Substitutions in a nanobody against YigI

The target is the medium/long-chain acyl-CoA thioesterase YigI: MDMTELGRQVLASQPFSVKLGAELLRLEDGEAELKLPLTRDLLQQHGYAHGGVVSYLADNALTFAGGSALGPDVLTAEFKINYMKGARGEALLARAHTLNSGRRMAVVQCTVYAIQNSGEEVPCAVAQGTIVTRT

The starting nanobody, numbered sequentially along its chain, is: EVKLVESGGGLVQPGGSLRLSCAASGSTSRLFLMGWYRQTPGKQRDLVADILIGGYAKYGDSVKGRFTISRDNTKNTVYLQMNSLKPEDTAVYYCYGLDGRLKKYWGQGTQVTVSS

This is the structural model for those sequences.
């Protein structure tokens, strides 16, 4: 079983992620890519992706990336997000990579993009967080 | 070192039931994933079912609806309830485990034979 296959199984085990329709595109060596198709249910009142949805995707991407560095039994201890731009498009894409990892802790960075019909990726948020082993 | 010990295999008639158990022993913490693969002579091992530590189960297509996997994390034990058994289910069943560092563990296997 490879890392991405295990990651997809973990994602499928998360009821909230299943409800939202998140997809794991890549998981390897401290890096993760998650995609979330934007449906009407995920929008805020002005037609942009809800900030909670953007932060969900960043949080989960940070956790997956940190988990690929530390092992799969991890949690987000904390993260900060900066919403740089309203997110509008076909989908959100979060790309996360581990900046540093030790035995029990990883510092991880993530950029969230809005994917356009053309395939263009427009950065809409950046995040950084701390991922820890559960034990 | 973790050791996986299977039990519950045997001979059963078509349409019958068996329950397999696999206990993990050793000084390690709980396994992140536990499950079952099976192998017939001359073929590769196929996934039967596995289950994450949180209880999320996955099944191979040929056993879905007939087999149920469960685990007891306090005993580090995984169970496979096999119902509506068919001759095609005849195989050696191997317990499989994955720890929190992604190290793989295999049991020695237990024979299941479905024959009239």
């Amino acid at each position: 079983m490879d890392m991405t296959e295990l990651g997809r199984q973990v994602l499928a085990s998360q009821p909230f992620s299943v409800k939202l329709g998140a997809e794991l595109l890549r998981l390897e060596d401290g890096e993760a890519e998650l995609k979330l198709p934007l449906t009407r249910d995920l929008l805020q009142q002005h037609g942009y992706a809800h900030g909670g949805v953007v932060s969900y995707l960043a949080d989960n991407a940070l956790t997956f990336a940190g988990g690929s560095a530390l092992g799969p039994d991890v949690l987000t201890a904390e993260f900060k997000i900066n919403y740089m731009k309203g997110a509008r498009g076909e989908a959100l894409l979060a790309r996360a990579h581990t900046l540093n990892s030790g035995r029990r802790m990883a510092v991880v960075q993530c950029t969230v993009y809005a994917i356009q019909n053309s395939g263009e990726e427009v950065p809409c948020a950046v995040a950084q967080g701390t991922i820890v082993t559960r034990t | 070192e973790v050791k996986l010990v299977e039990s519950g295999g045997g001979l059963v008639q078509p349409g019958g039931s068996l329950r397999l158990s696999c206990a993990a022993s050793g000084s390690t913490s709980r396994l992140f994933l536990m499950g079952w693969y099976r192998q017939t002579p001359g073929k590769q091992r196929d996934l039967v079912a596995d289950i994450l530590i949180g209880g999320y189960a996955k099944y191979g297509d040929s056993v879905k609806g007939r087999f149920t996997i469960s685990r007891d994390n306090t005993k580090n034990t995984v169970y496979l309830q096999m119902n509506s058994l068919k001759p095609e289910d005849t195989a050696v069943y191997y317990c499989y485990g994955l720890d929190g560092r992604l190290k793989k563990y295999w049991g020695q296997g237990t024979q299941v034979t479905v024959s009239s």

Every structure and binding effect here comes from computation, not measurement.

1. Is Gly100→Asn, in CDR3, predicted to enhance affinity, reduce it or be neutral? Enhance it. Glycine only grazes the target's Gly71 and Pro72. Asparagine packs against Gly71 and Asp73 and hydrogen-bonds to the Asp73 backbone, so its small amide seems suited to this target loop. This mutant becomes the working design.

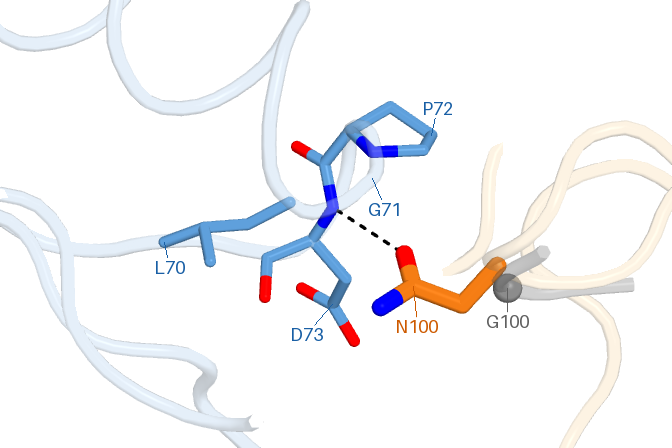
Gly100→Asn beside target residues Leu70 to Asp73, with the old side chain gray, the new one orange and the target blue. The close-ups each come from a single predicted structure, whose polar contacts are dashed; the discussion ignores those that don't recur across predictions.

2. What does Thr28→Val + Arg101→Lys do to the predicted strength of the complex? Nothing notable. Position 28, in CDR1, makes no lasting contact as either residue. In CDR3, lysine gives up arginine's hydrogen bond to the target's Leu70 backbone, which suggests that bond matters little. The working design stays.

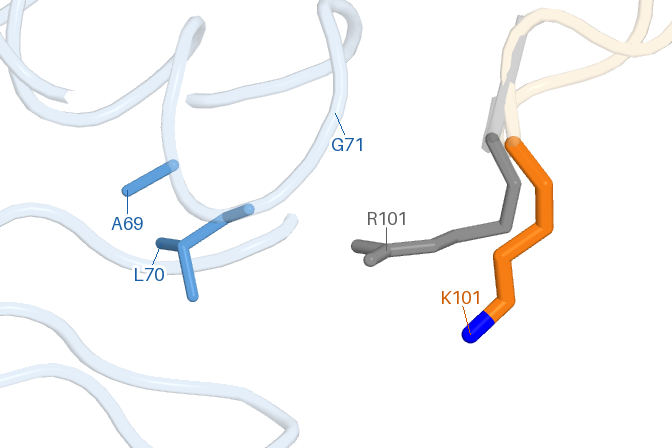
Arg101→Lys beside the target's Ala69, Leu70 and Gly71.

3. Would Ile53→Val + Tyr56→Val, both in CDR2, help or hurt the modelled interaction? Hurt, badly. Val53 loses a faint touch on the target's Asp73 and Arg134. Val56 still packs against the target's Gln9, Ala12 and Ser13, and its backbone bonds to Gln9. However, the binder's Lys58 lets go of Gln9, Phe32 leaves Asp73, and Arg101 nears the target's like-charged Arg104. The smaller side chains may shift the fit, and neither is kept.

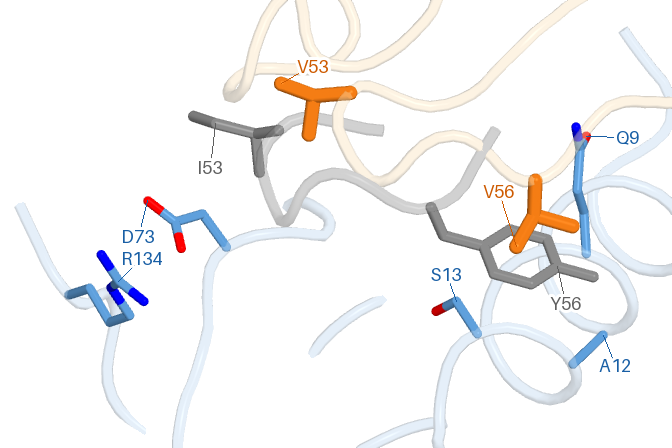
Ile53→Val + Tyr56→Val with the target's Gln9, Ala12, Ser13, Asp73 and Arg134.

4. Consider Asn100→Thr. Does it raise, lower or preserve predicted binding? It lowers it sharply. No reliable pose emerges, so the new contacts are unknown. Threonine is polar too, but it is shorter and branches near the backbone, and may be unable to reproduce asparagine's bond to the target's Asp73. Asn100 stays.

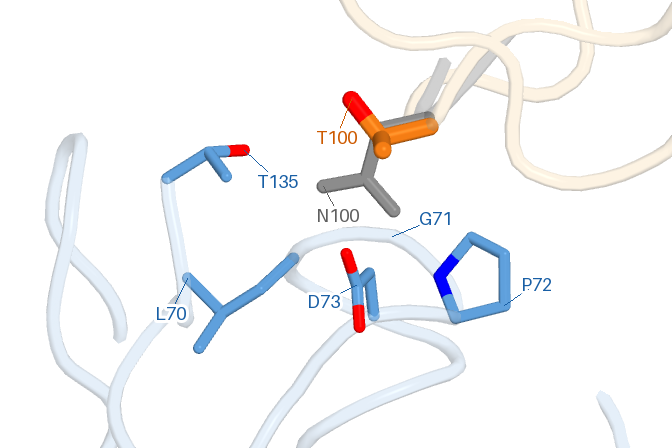
Asn100→Thr laid onto the earlier design's pose, near the target's Leu70 to Asp73 and Thr135.

5. Is Asn100→Tyr expected to be affinity-enhancing, affinity-reducing or neutral? Strongly affinity-reducing. Tyrosine packs against the target's Asp73 but loses the backbone hydrogen bond and the contact with Gly71. The binder's Phe32 also leaves Asp73, and Leu52 leaves the target's Val10. The ring is probably too bulky here, and the mutant is dropped.

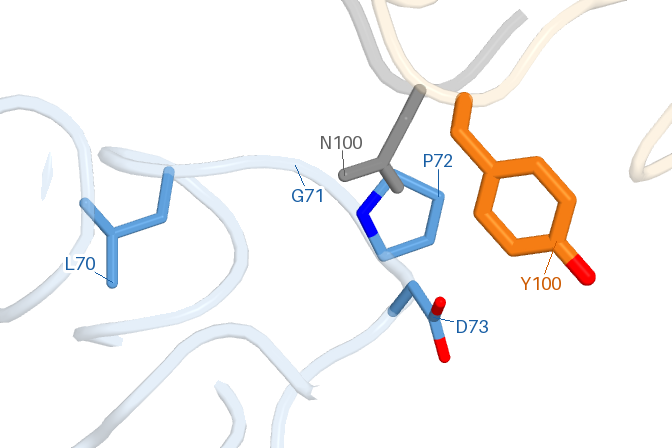
Asn100→Tyr beside the target's Leu70, Gly71, Pro72 and Asp73.

6. What does Phe32→Leu + Leu52→Phe + Asn100→Ile do to the modelled complex? It weakens it greatly, leaving no trustworthy pose. In the working design, Phe32 of CDR1 spans the target's Leu6, Val10, Pro72 and Asp73, while Leu52 of CDR2 rests on Gln9 and Val10. Shrinking the first, enlarging the second or removing the Asn100 amide could each be responsible. None is kept.

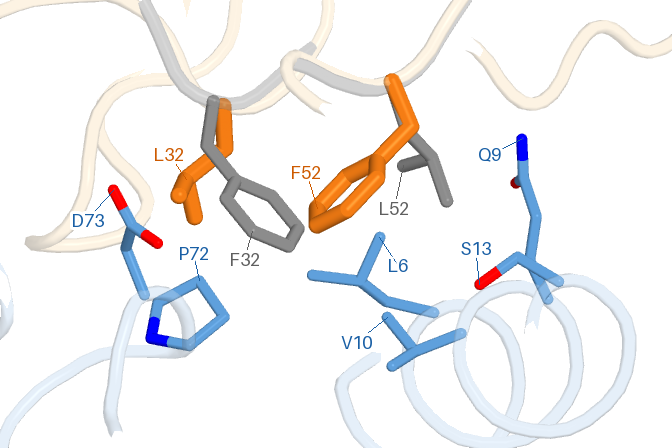
Phe32→Leu and Leu52→Phe laid onto the earlier design's pose, near the target's Leu6, Gln9, Val10, Pro72 and Asp73.

7. Would Thr28→Val + Leu102→Phe help or hurt predicted binding? Help. In CDR3, Leu102 packs only against the target's Pro72, whereas phenylalanine also reaches Met3, Leu6, Ser68 and Gly71, although the binder's Phe32 loses Leu6. Arg101 bonds to the backbone of the target's Arg103, at the price of nearby like charges. Val28 still makes no steady contact, so the ring's wider coverage is the likelier cause, though it is not tested alone. Both substitutions enter the working design.

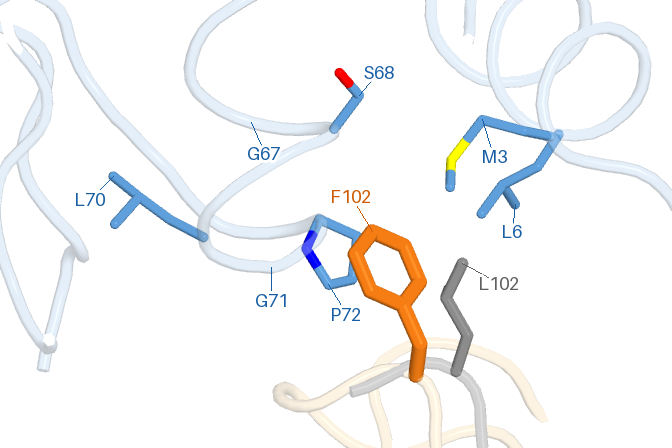
Leu102→Phe among the target's Met3, Leu6, Ser68, Gly71 and Pro72.

8. Does Tyr56→Gln raise, lower or preserve computed affinity? It lowers it. Glutamine keeps the target's Ala12 and Ser13 but trades packing on Gln9 for a hydrogen bond from its own backbone. The binder's Lys58 loses its Gln9 bond, Leu98 leaves the target's Leu6, and Arg30 approaches the target's Arg134, while Tyr96 gains packing on Met1. As with valine, the result suggests that a broad ring lies better on this helix. Tyr56 stays.

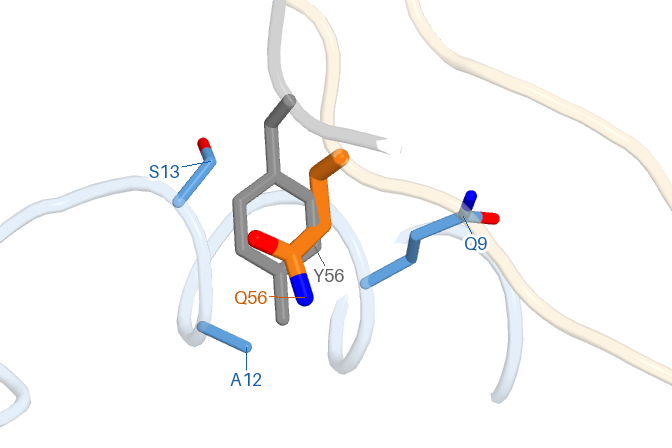
Tyr56→Gln against the target's Gln9, Ala12 and Ser13.

9. How does Phe32→Leu + Phe102→Leu classify for predicted affinity? It is strongly affinity-reducing, with no dependable pose. Both rings that pack against the target's Pro72 give way to smaller side chains. Earlier designs dock with Leu102, which casts suspicion on Leu32, but the losses may compound. Both phenylalanines stay.

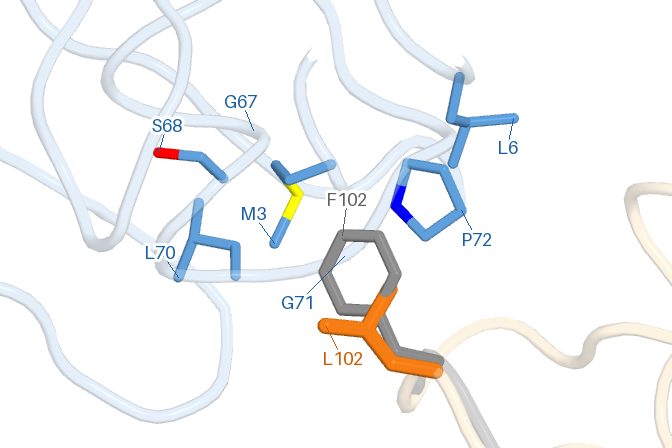
Phe102→Leu laid onto the earlier design's pose, near the target's Met3, Leu6 and Gly67 to Pro72.

10. What does Asp50→Ile + Leu52→Val + Lys58→His do to the predicted strength of the complex? It weakens it severely, and the binder cannot be placed with confidence. All three original CDR2 residues meet the target's Gln9: Asp50 by hydrogen bonding, Leu52 by packing and Lys58 by both. Isoleucine has no polar side-chain group, and valine and histidine have less reach, so the hold on Gln9 plausibly fails. The mutant is set aside.

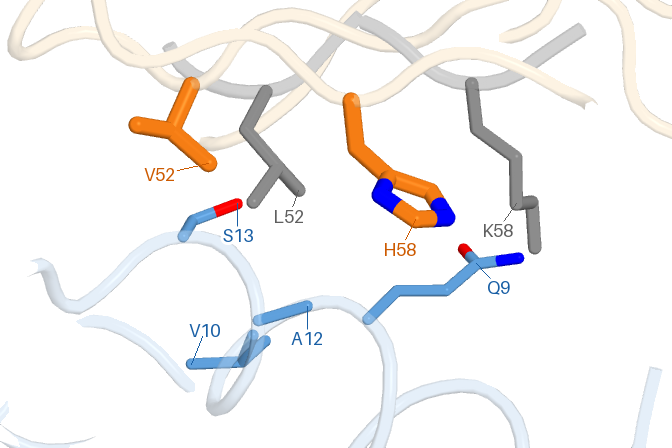
Leu52→Val and Lys58→His near the target's Gln9, Val10, Ala12 and Ser13.

11. Would Phe32→Met + Asn100→Val help or hurt the modelled interaction? Hurt, heavily, again without a credible pose. Flexible methionine may not replace a flat ring against the target's Val10, Pro72 and Asp73. Asn100 by now only brushes the target's Leu70 to Asp73, but valine branches like threonine and may fit as poorly. Neither is kept.

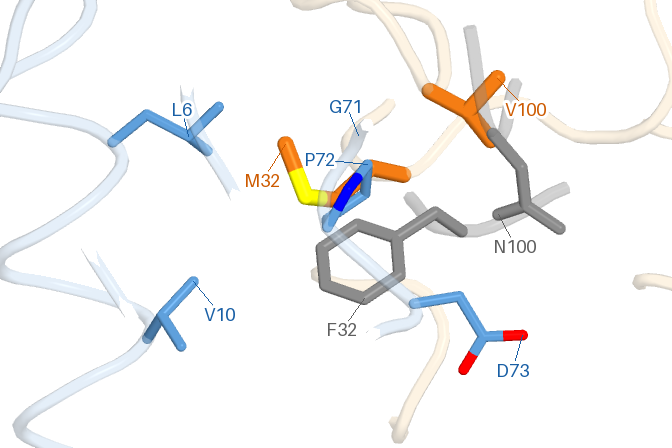
Phe32→Met + Asn100→Val near the target's Leu6, Val10 and Gly71 to Asp73.

12. Consider Leu33→Phe + Lys58→Gly + Asn100→Tyr. Is binding predicted to rise, fall or hold? It falls steeply, and no pose is convincing. The mutant enlarges a CDR1 residue that packs against the target's Met1 and removes the lysine side chain that holds Gln9. Tyr100 is already costly alone in an earlier design, so the other two cannot be judged. The working design stands.

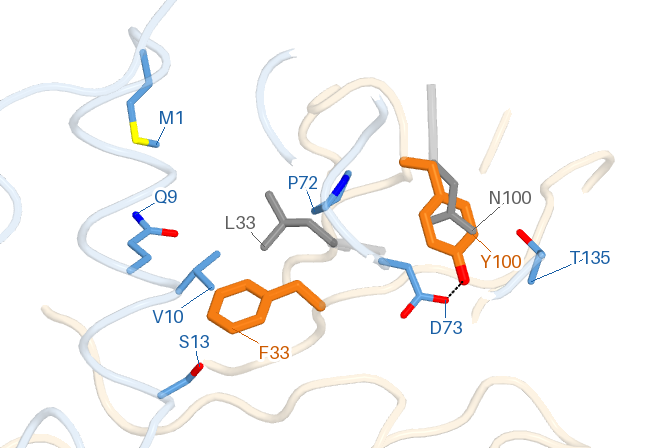
Leu33→Phe and Asn100→Tyr near the target's Met1, Val10, Pro72 and Asp73.

13. Is Phe32→Leu + Leu33→Phe + Asp50→Ser predicted to enhance affinity, reduce it or be neutral? Reduce it greatly, with the pose left uncertain. Moving the ring from position 32 to 33 may leave a gap over the target's Val10 and Pro72 while crowding Met1. Serine also alters a hydrogen-bond partner of the target's Gln9, and this mutant cannot separate these effects. It is dropped.

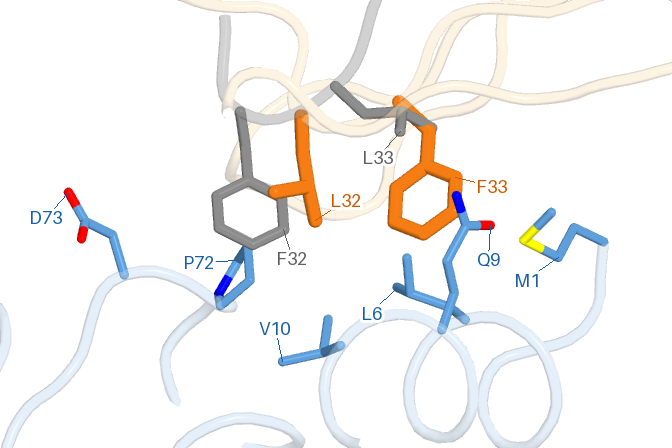
Phe32→Leu and Leu33→Phe near the target's Met1, Leu6, Val10, Pro72 and Asp73.

14. What does Leu31→Met + Asp50→Ser + Leu98→Ile do to the modelled complex? It strengthens it. Position 31, in CDR1, makes no steady contact either way, and Ile98 in CDR3 packs against the target's Leu6 as leucine does. Ser50 keeps a side-chain hydrogen bond to the target's Gln9 and adds one from its backbone. The binder's Tyr56 backbone also bonds to Gln9, and Phe32 and Leu33 gain Leu6, while Lys58 and Arg101 lose their bonds to Gln9 and Arg103. Small serine may let Gln9 settle closer, though no substitution is isolated. Its presence here also points to the CDR1 changes as the previous mutant's problem. All three join the working design.

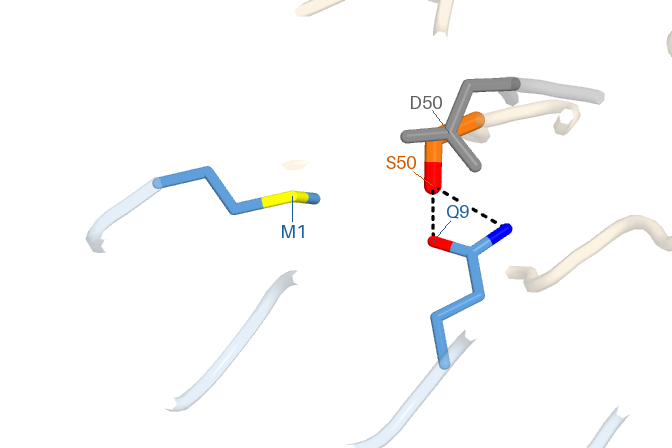
Asp50→Ser with the target's Met1 and Gln9.

15. Would Tyr96→Ile + Arg101→His + Phe102→Tyr, all in CDR3, help or hurt predicted binding? Neither, really. Tyr102 retains phenylalanine's packing and adds a hydrogen bond to the target's Gly67 backbone. Ile96 gives up packing and hydrogen bonding with the target's Met1, His101 loses a slight touch on Leu70, and Ile98 leaves Leu6. Gains and losses may cancel, and the working design is unchanged.

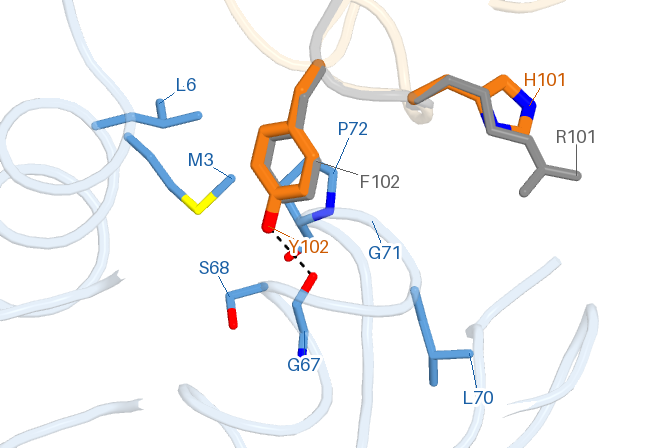
Arg101→His and Phe102→Tyr near the target's Met3, Leu6 and Gly67 to Pro72.

The best design overall is mutant 14, carrying Thr28→Val + Leu31→Met + Asp50→Ser + Leu98→Ile + Gly100→Asn + Leu102→Phe. It has a confidently modelled interface and is predicted to bind far better than the start.

Its sequence is: EVKLVESGGGLVQPGGSLRLSCAASGSVSRMFLMGWYRQTPGKQRDLVASILIGGYAKYGDSVKGRFTISRDNTKNTVYLQMNSLKPEDTAVYYCYGIDNRFKKYWGQGTQVTVSS

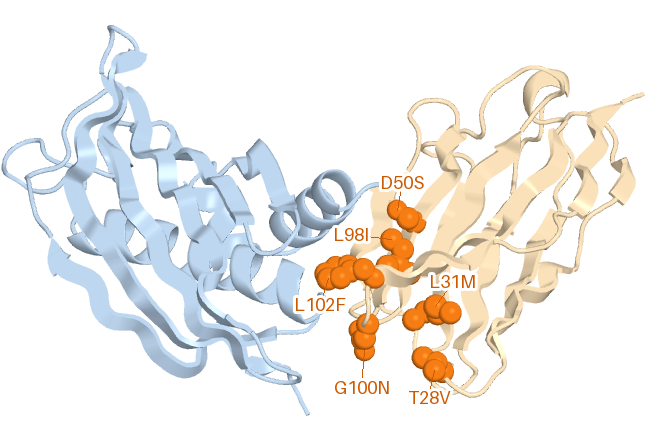
The whole final complex, with the target pale blue, the binder pale orange and side chains that differ from the start as orange spheres.

The predictions favor a binder that covers the target's helix from Met3 to Ser13 and the neighboring stretch from Gly67 to Asp73. Aromatic rings at binder positions 32 and 102 bridge the two, with phenylalanine favored at 32 and either phenylalanine or, apparently, tyrosine at 102. Around the target's Gln9, they favor a small hydrogen-bonding residue at binder position 50, tyrosine at 56, and retaining Leu52 and Lys58. The binder's Leu33 and Ile98 supply aliphatic packing on Leu6, while Tyr96, Lys104 and framework Tyr37 bond to the target's Met1 backbone. Position 100 does best with asparagine, even though it makes no firm contact in the final model, and positions 28 and 101 seem tolerant.

The predictions argue against branched or bulky residues at 100 and against losing the ring at 56. They also disfavor replacing Phe32 or remodelling the Gln9 partners all at once, although that evidence comes only from combined substitutions.